# Reshaping a nanobody's interface with an OsmC-like protein

The target is an OsmC-like protein from Brevibacillus, and the binder is a nanobody of 122 residues.

Target sequence: MQFTQMNQNLQTTLPYGNLTISSDRQQGFKPIDLLVSAIAGCSQIVFTRILEKKRISYNSLTLHVDAVQSENAPNPLTKISLIYTITGSDLVQEKLDKALRLVPPNCTIIQSLHPNTEVVEQVIISKA

Starting design: EVQLLESGGGLVQPGGSLRLSCAASGFTFKDHFMSWVRQAPGKGPEWVSGILFSSGYTYYADSVKGRFTISRDNSKNTLYLQMNSLRAEDTAVYYCAKEGGKRSGGLESYYRGQGTLVTVSS

Modelled complex:
């Protein structure tokens, strides 16, 4: 990958599209927001793969993520909470919780984080 | 040490209201997903509601949606559950619950308090 600096921002063209990285959210994506997005994406890919292997069918999946950075510079990510909302007709909480517990050890991005970074996940069954 | 102390339970008639409170200590309350979990006699635990700490998103079990409202006051380290239009099937011990630590997931990893009894009966 080649990145080019423009107006103090970093730009690249990836296979899916252009990416601009900036310290200013009005000019591009902040590095921390990209990190959180990568964690969320990897978690979702692994979770849905596990659900498929367990033959658990669902209609929709939504994910909300809150993150904590240390107050001490350079302010690393210390915690992330991932809350899935899942809809479907035959969902069983206990089976979903078992599947969810398999995500962190099988997620490349979560496994690439500092070992002390807390990663906590929850799945909530909601109406279709 | 995580400490969660629930209060506000009691006996109430169907259609009535109660407000539960949970005093939290021993952890940084403002940095954790918090939940209410209930357990009716002879049944397993049922997750009721949850609230995120930064975004403030709230979540409800279908059985309580529209009747219960979760909230938090991070300055007082307190979690609340406003329960309206109570029904007999809402009778349970209600627990304040903190999400698990480290690399955890699911209801079994939660830390719970001692609970407060809510009885809905005519």
């Amino acid at each position: 990958m080649q990145f080019t600096q423009m107006n103090q921002n970093l730009q690249t063209t990836l296979p899916y599209g252009n990416l601009t990285i900036s310290s200013d959210r009005q000019q591009g994506f902040k590095p921390i927001d990209l990190l959180v997005s990568a964690i969320a994406g990897c978690s979702q890919i692994v979770f849905t793969r596990i659900l498929e292997k367990k033959r658990i069918s669902y209609n929709s999946l939504t994910l909300h993520v809150d993150a904590v950075q240390s107050e001490n510079a350079p302010n690393p990510l210390t915690k992330i909470s991932l809350i899935y909302t899942i809809t479907g007709s035959d969902l069983v909480q206990e089976k979903l919780d078992k599947a969810l517990r398999l995500v962190p050890p099988n997620c490349t991005i979560i496994q690439s984080l500092h070992p002390n970074t807390e990663v906590v996940e929850q799945v909530i069954i909601s109406k279709a | 040490e995580v400490q969660l102390l629930e209060s506000g339970g009691g006996l109430v008639q169907p259609g009535g209201s109660l407000r539960l409170s949970c005093a939290a200590s021993g952890f940084t309350f403002k940095d954790h997903f918090m939940s209410w979990v209930r357990q009716a006699p002879g049944k397993g635990p049922e997750w009721v509601s949850g609230i995120l700490f930064s975004s403030g998103y709230t979540y409800y079990a279908d059985s309580v949606k529209g009747r219960f409202t979760i909230s938090r006051d991070n300055s007082k380290n307190t979690l609340y559950l406003q329960m309206n239009s109570l029904r007999a099937e809402d009778t349970a011990v209600y627990y304040c619950a903190k999400e698990g630590g480290k690399r955890s997931g699911g209801l079994e990893s939660y830390y719970r308090g001692q609970g407060t009894l809510v009885t809905v009966s005519s």

All structures and binding outcomes here come from computation, and none has been measured. Residues are numbered sequentially along each chain, without an antibody numbering scheme.

The nanobody lies across the target's strands. Its CDR2 gathers around target His64 and Asp66, while CDR1 meets Val68, Lys79 and Ile83. CDR3 runs alongside target Val119 to Glu121, pairing backbone to backbone, and reaches helical residues such as Asp97 and Arg101. The framework touches the target's C-terminal end, from Ile124 to Lys127. Each candidate makes substitutions in the best design so far and is compared with it.

## 1. His32→Tyr and Leu52→Phe

His32→Tyr in CDR1 with Leu52→Phe in CDR2 is predicted to weaken binding, so the starting design stays. Tyr32 still rests on target Lys79 and adds a hydrogen bond to Glu118. Phe52 keeps the leucine's contacts with target His64, Asp66 and Ile83 and extends to Val65 and Ser81. The interface looks fuller, so the contacts do not explain the decline.

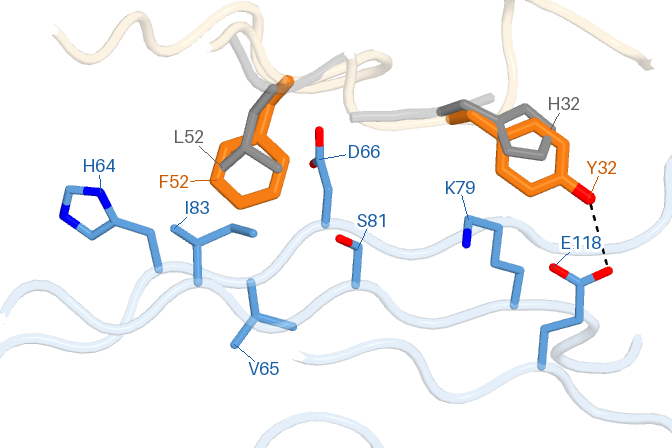
Leu52→Phe and His32→Tyr near target His64, Asp66, Lys79, Ile83 and Glu118, with old side chains gray, new ones orange and target residues blue. Each close-up shows one of several predicted models, with close polar atoms joined by dashes; the text follows the consensus of the predictions, so the two can differ.

## 2. Ser54→Lys and Glu99→Asp

Ser54→Lys in CDR2 and Glu99→Asp in CDR3 together rank higher, and both are carried forward. Lys54 holds target Asp66 through its backbone, as serine did, while bringing a positive charge near that acid. The shorter Asp99 keeps the salt bridge to target Lys79 and the packing against Val120, but loses the hydrogen bond to Ser81 and sits near acidic Glu118. Binder Phe33 also gains contact with target Gln122. Better charge matching at Asp66 is a plausible reason, though neither substitution is tested alone.

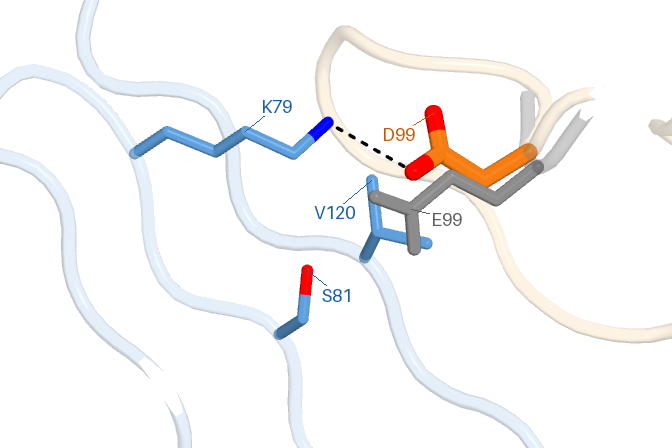
Glu99→Asp beside target Lys79, Ser81 and Val120.

## 3. Phe33→Ile and Ser55→Arg

Combining Phe33→Ile in CDR1 with Ser55→Arg in CDR2 is predicted to be very harmful. Ile33 touches target Ser81 and Val120, leaving the Ile83 and Gln122 surface that the ring covered. Arg55 loses the serine's backbone and side-chain hydrogen bonds to target Asp66, and binder Tyr59 comes off target His64. An opposite charge apparently cannot replace a close fit, although either substitution could be responsible.

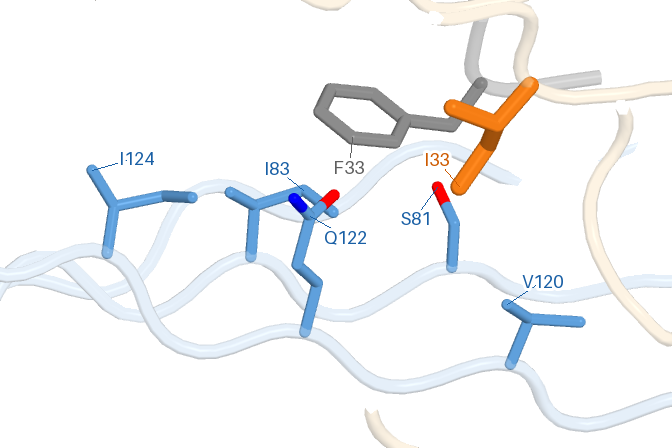
Phe33→Ile among target Ser81, Ile83, Val120 and Gln122.

## 4. Gly101→Ile and Gly105→Asp

With Gly101→Ile and Gly105→Asp, both in CDR3, the candidate ranks lower. Neither position has much contact with the target before or after, yet the pose shifts. Binder Lys102 and Ser104 lose their backbone pairing with target Val119, and binder Arg103 lets go of target His114. Glycine allows backbone angles that other residues resist, so the loop may need one or both glycines to line up with the strand.

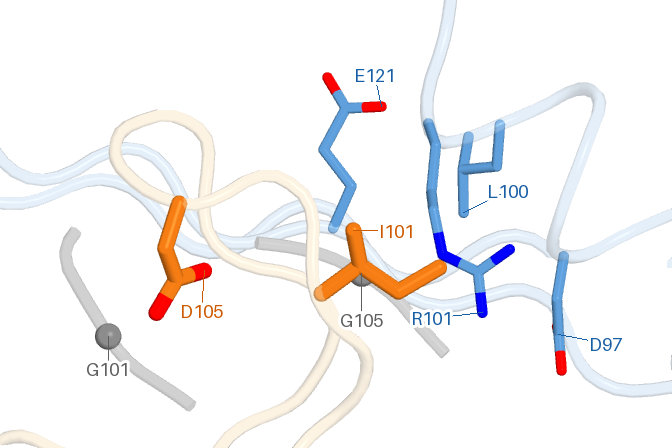
Gly101→Ile and Gly105→Asp, with the old binder laid onto the new pose, near target Asp97, Leu100, Arg101 and Glu121.

## 5. Phe33→His and Leu52→Asn

Phe33→His together with Leu52→Asn is predicted to be harmful. His33 stays on target Ile83 and forms a hydrogen bond to Gln122, but Asn52 keeps only Asp66, giving up His64 and Ile83. The hydrogen bonds from binder Tyr59 to target His64 and from binder Leu107 to target Asp97 also go. The patch around Ile83 probably prefers nonpolar cover.

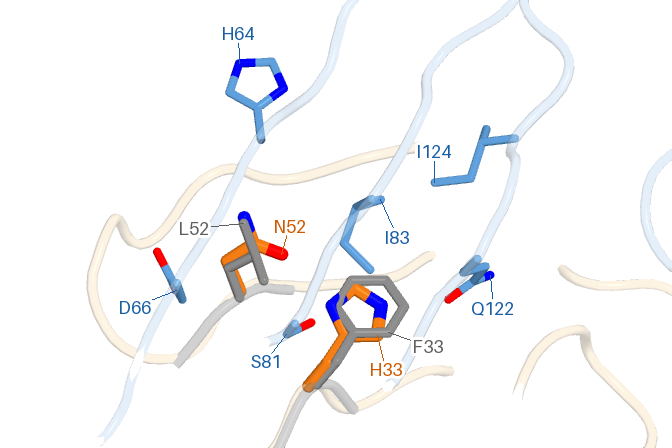
Leu52→Asn and Phe33→His facing target His64, Asp66, Ile83 and Gln122.

## 6. His32→Asn

On its own, His32→Asn is predicted to strengthen binding, and it joins the best design so far. The histidine it replaces makes a hydrogen bond to target Lys79, and asparagine does the same. The only new neighbor for Lys79 is binder Lys98, a like charge, so the contacts offer no clear explanation. Perhaps the compact amide simply fits this spot more easily than a ring.

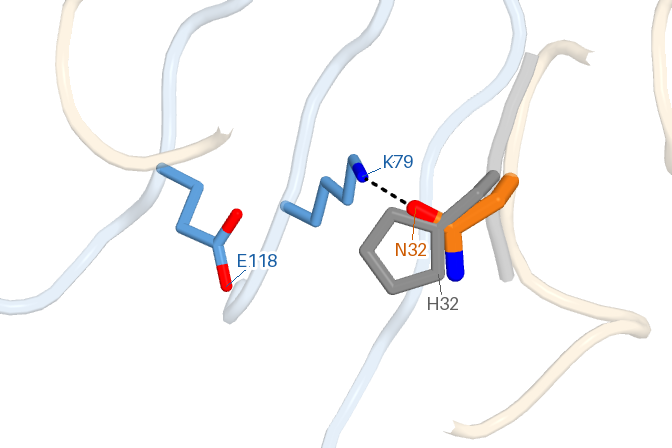
His32→Asn next to target Lys79 and Glu118.

## 7. Asn32→Glu and Arg103→Tyr

The candidate carrying Asn32→Glu in CDR1 and Arg103→Tyr in CDR3 ranks lower. Glu32 makes a salt bridge with target Lys79 but also approaches Glu118. Arg103 lay against target Ile110 and Val119 and bonded to the backbone of His114 and Thr117, whereas tyrosine turns to Pro104 and Gln111. Binder Lys102 and Ser104 lose their backbone pairing with the target too, which suggests that the arginine helps anchor the loop.

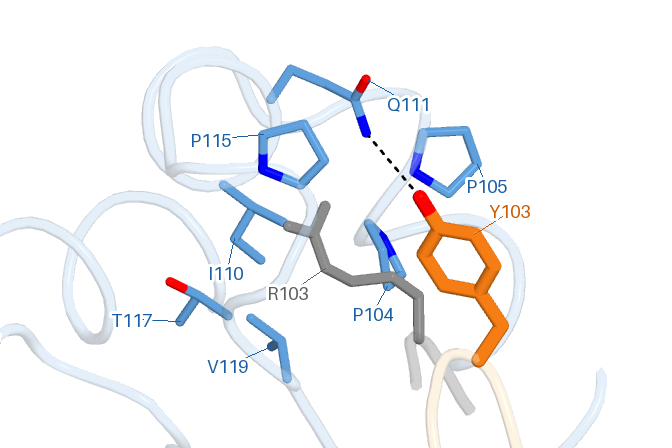
Arg103→Tyr among target Pro104, Ile110, Gln111, Thr117 and Val119.

## 8. Gly56→Leu

Gly56→Leu in CDR2 is predicted to be harmless but brings no gain, so glycine stays. Both residues only graze target Asp66. The added side chain seems to find nothing to bury against.

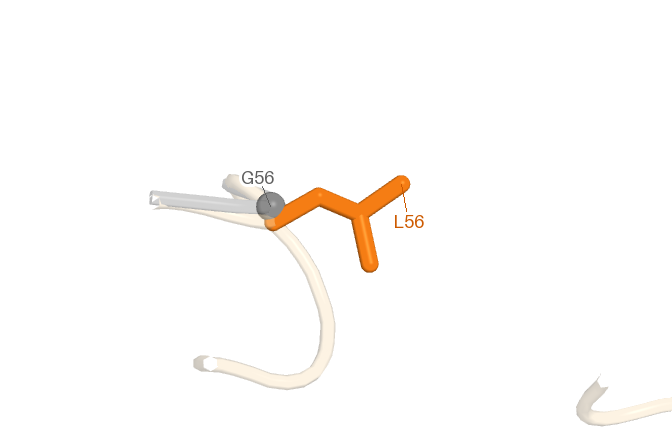
Gly56→Leu, with no target residue near enough to be drawn.

## 9. Lys54→Ile and Tyr57→His

Making Lys54→Ile and Tyr57→His in CDR2 leaves the ranking about the same, and neither is kept. Ile54 preserves the backbone hydrogen bond and packing with target Asp66, and His57 still leans on target His64. Binder Ser55 loses its side-chain bond to Asp66 without evident cost. This result weakens the idea that a positive charge at position 54 matters much.

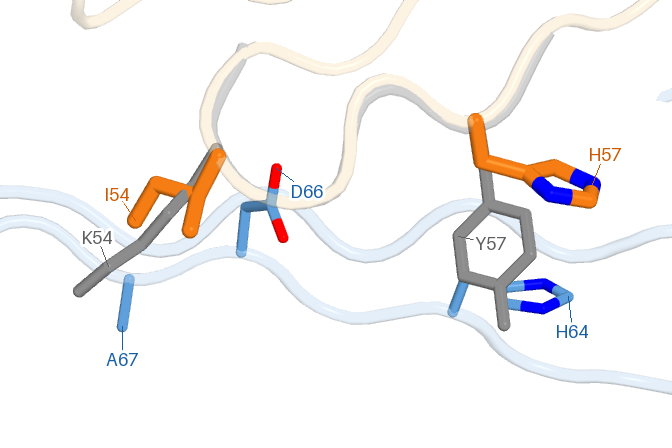
Lys54→Ile and Tyr57→His alongside target His64, Asp66 and Ala67.

## 10. Leu52→Met and Tyr110→Leu

Leu52→Met in CDR2 with Tyr110→Leu in CDR3 is predicted to be helpful, and the pair is carried forward. Met52 retains target His64, Asp66 and Ile83 and adds Val65 and Ser81. Leu110 gives up the tyrosine's hydrogen bond and packing with target Gln122. A flexible methionine settling across the strands is an attractive explanation. However, Phe52 reached the same residues in a candidate that ranked lower, so coverage alone is not enough, and Leu110 may contribute.

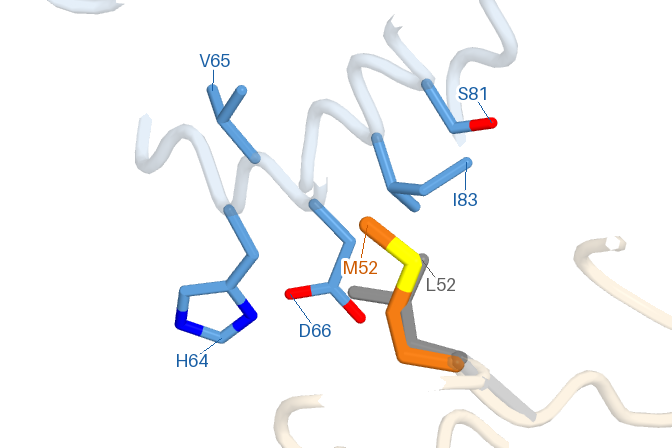
Leu52→Met against target His64, Val65, Asp66, Ser81 and Ile83.

## 11. Asn32→Arg and Ser55→Ile

Asn32→Arg plus Ser55→Ile is predicted to weaken binding. Arg32 gains a salt bridge to target Glu118, but replaces the hydrogen bond to Lys79 with a close approach of like charges. Ile55 loses the serine's hydrogen bonds to target Asp66, including the one from its backbone. Either change could account for the result.

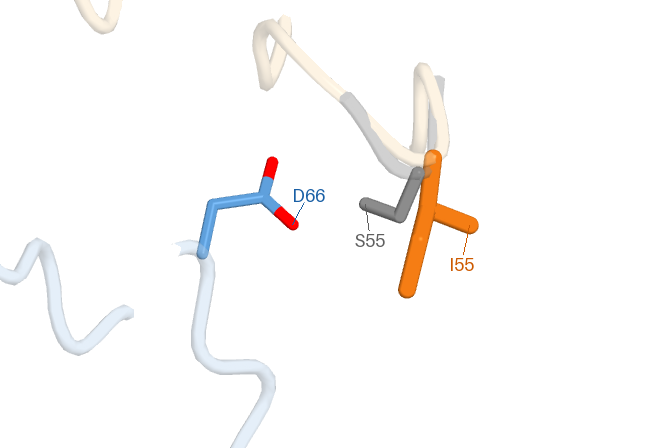
Ser55→Ile beside target Asp66.

## 12. Asp31→Asn and Ser55→Leu

With Asp31→Asn in CDR1 and Ser55→Leu in CDR2, the candidate ranks about level, and the best design so far is unchanged. Asn31 rests on target Val68 as aspartate did. Leu55 trades the hydroxyl's bond for packing against target Asp66 and, unlike arginine or isoleucine, keeps the backbone hydrogen bond. That backbone contact may be the more important one here.

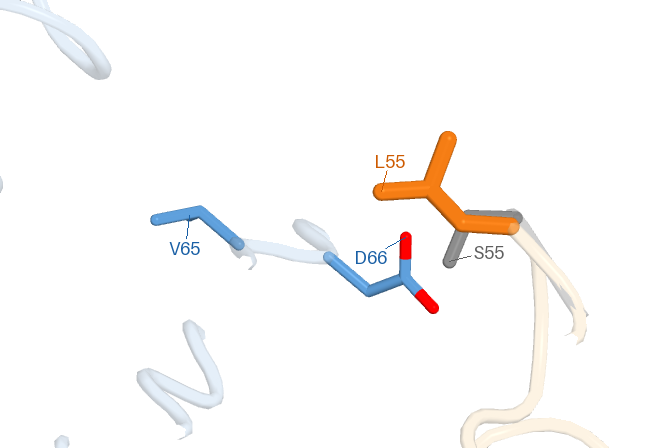
Ser55→Leu near target Val65 and Asp66.

## 13. Ser104→Arg

The single CDR3 substitution Ser104→Arg ranks far lower. Serine pairs through its backbone with target Val119 and Glu121, while arginine keeps only Glu121. Target Val119 also loses binder Lys102 and pairs with binder Arg103 instead. The long side chain probably cannot fit without pushing the loop out of register, so a residue that bonds through its backbone can still be sensitive to substitution.

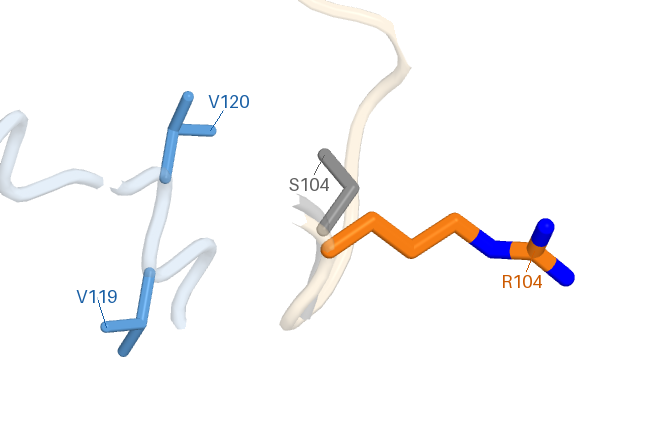
Ser104→Arg alongside target Val119 and Val120.

## 14. Ser55→Thr and Asp99→Leu

Pairing Ser55→Thr with Asp99→Leu is predicted to be harmful. Thr55 keeps the backbone bond to target Asp66 and loses the side-chain bond. Leu99 lies against target Val120 and Glu121 but cannot form the salt bridge to Lys79. Since earlier candidates tolerate losing that side-chain bond at position 55, the missing salt bridge is the likelier cause.

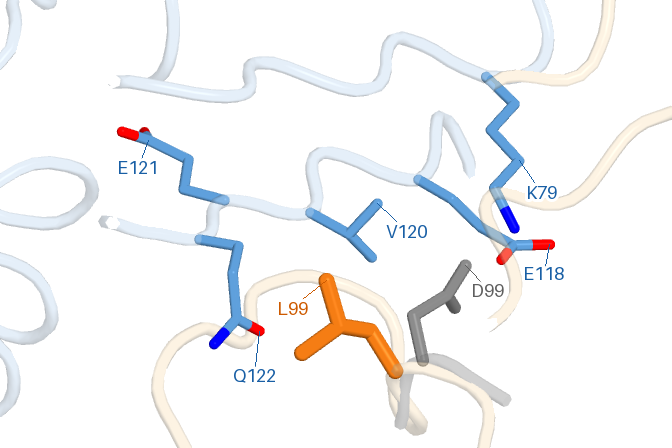
Asp99→Leu among target Lys79, Glu118, Val120 and Glu121.

## 15. Phe33→Tyr and Gly101→Lys

Phe33→Tyr and Gly101→Lys give a candidate that ranks lower. Tyr33 covers target Ile83 and Gln122 just as phenylalanine does, and Lys101 only brushes Val120. Binder Lys102 even gains contacts with target Asn116 and Glu118. None of this explains the drop, though burying a hydroxyl or losing the glycine's flexibility might.

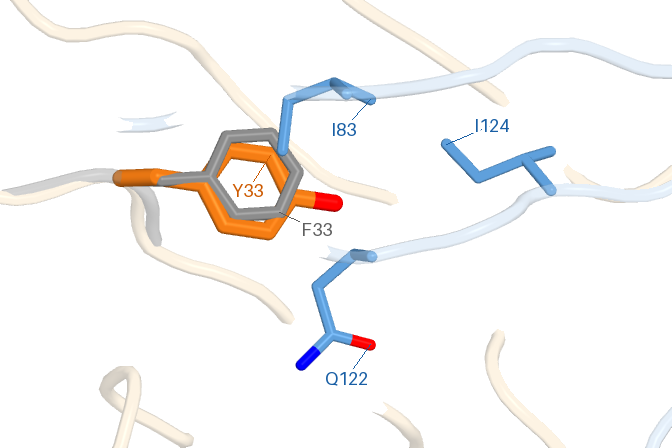
Phe33→Tyr facing target Ile83, Gln122 and Ile124.

## 16. Tyr57→Ile and Glu108→Gly

Tyr57→Ile in CDR2 with Glu108→Gly in CDR3 is predicted to be harmless, with no advantage, and is not adopted. Ile57 takes over the ring's contact with target His64, so an aromatic residue seems unnecessary there. Gly108 removes an acid from beside target Glu94, while binder Met52 slips off target Ser81. These effects may be small, or they may cancel.

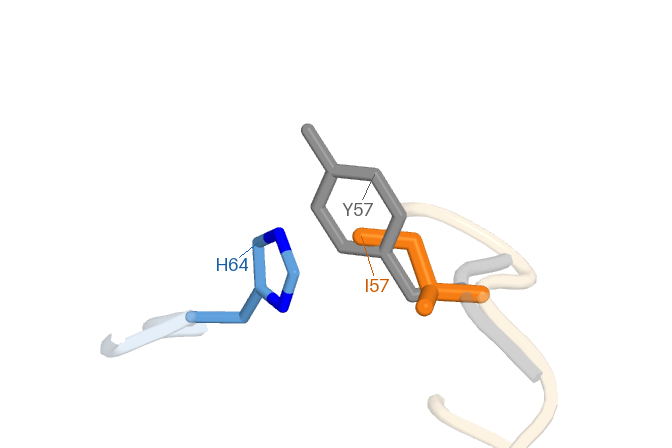
Tyr57→Ile next to target His64.

## 17. Asp31→Met and Ser109→Asn

Introducing Asp31→Met in CDR1 and Ser109→Asn in CDR3 is predicted to weaken binding. Met31 still sits on target Val68, and position 109 exchanges a glancing contact with target Gln122 for one with Arg101. Binder Glu108 gains a salt bridge to that arginine. The contacts give no evident reason for the loss.

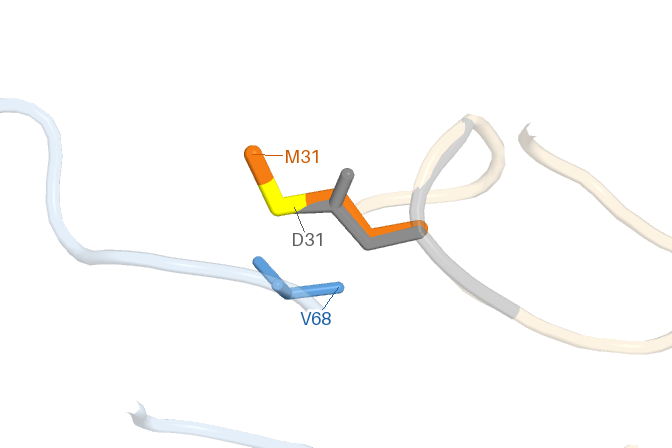
Asp31→Met beside target Val68.

## 18. Phe53→Glu and Ser104→Met

Phe53→Glu in CDR2 with Ser104→Met in CDR3 ranks lower and is set aside. Glu53 forms a hydrogen bond to target Ser81, but loses the ring's contact with Val68 and places an acid beside Asp66. Met104 turns to target Arg101 and abandons the backbone pairing with Val119 and Glu121, and binder Lys102 releases Val119 as well. Both charge repulsion and the unpaired loop are plausible causes.

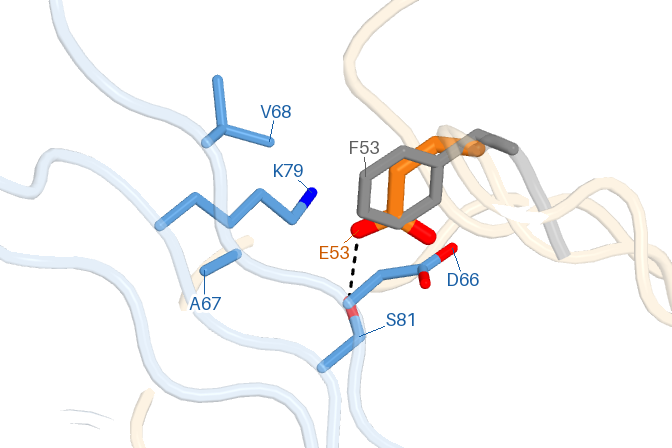
Phe53→Glu among target Asp66, Val68, Lys79 and Ser81.

## The final design and what the target favors

The best design overall is candidate 10, which carries His32→Asn, Leu52→Met, Ser54→Lys, Glu99→Asp and Tyr110→Leu. It ranks far higher than the starting design, and its interface is predicted with confidence.

Final design: EVQLLESGGGLVQPGGSLRLSCAASGFTFKDNFMSWVRQAPGKGPEWVSGIMFKSGYTYYADSVKGRFTISRDNSKNTLYLQMNSLRAEDTAVYYCAKDGGKRSGGLESLYRGQGTLVTVSS

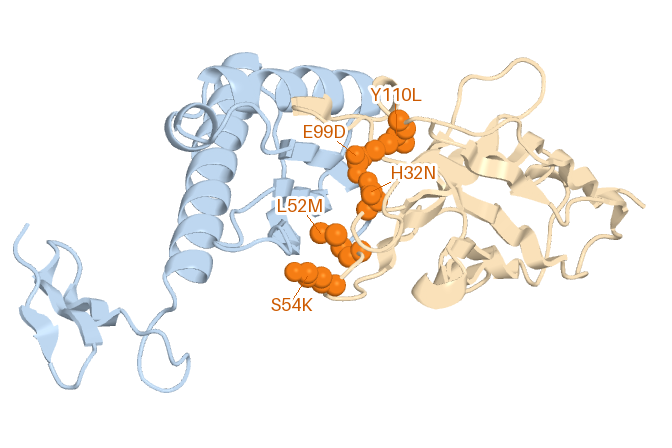
The whole final complex, with the target pale blue, the binder pale orange and side chains that differ from the start as orange spheres.

The predictions favor a CDR3 whose backbone, at binder Lys102, Ser104 and Gly106, stays paired with target Val119 and Glu121. Every candidate that breaks this pairing ranks lower. That argues for a small serine at 104, arginine at 103 and glycines at 101 and 105, and against adding bulk to this stretch.

Across the strands, they favor nonpolar cover: binder Phe33 and Met52 over target Ile83, and binder Phe53 on target Val68, with binder Tyr59 and Trp47 extending the contact to target Ile124. Candidates with polar replacements at 33, 52 or 53 fare worse, though always alongside a second substitution. The backbone of binder positions 53 to 55 is best kept bonded to target Asp66, which arginine and isoleucine at 55 fail to do.

Near target Lys79 and Glu118, the preferred arrangement is an acid at binder position 99 and a small, neutral asparagine at 32, where either charge meets a like-charged neighbor. Binder positions 54, 56, 57 and 108 appear more forgiving. Throughout, the predictions reward keeping the backbone hydrogen bonds and the nonpolar fit more consistently than adding new salt bridges.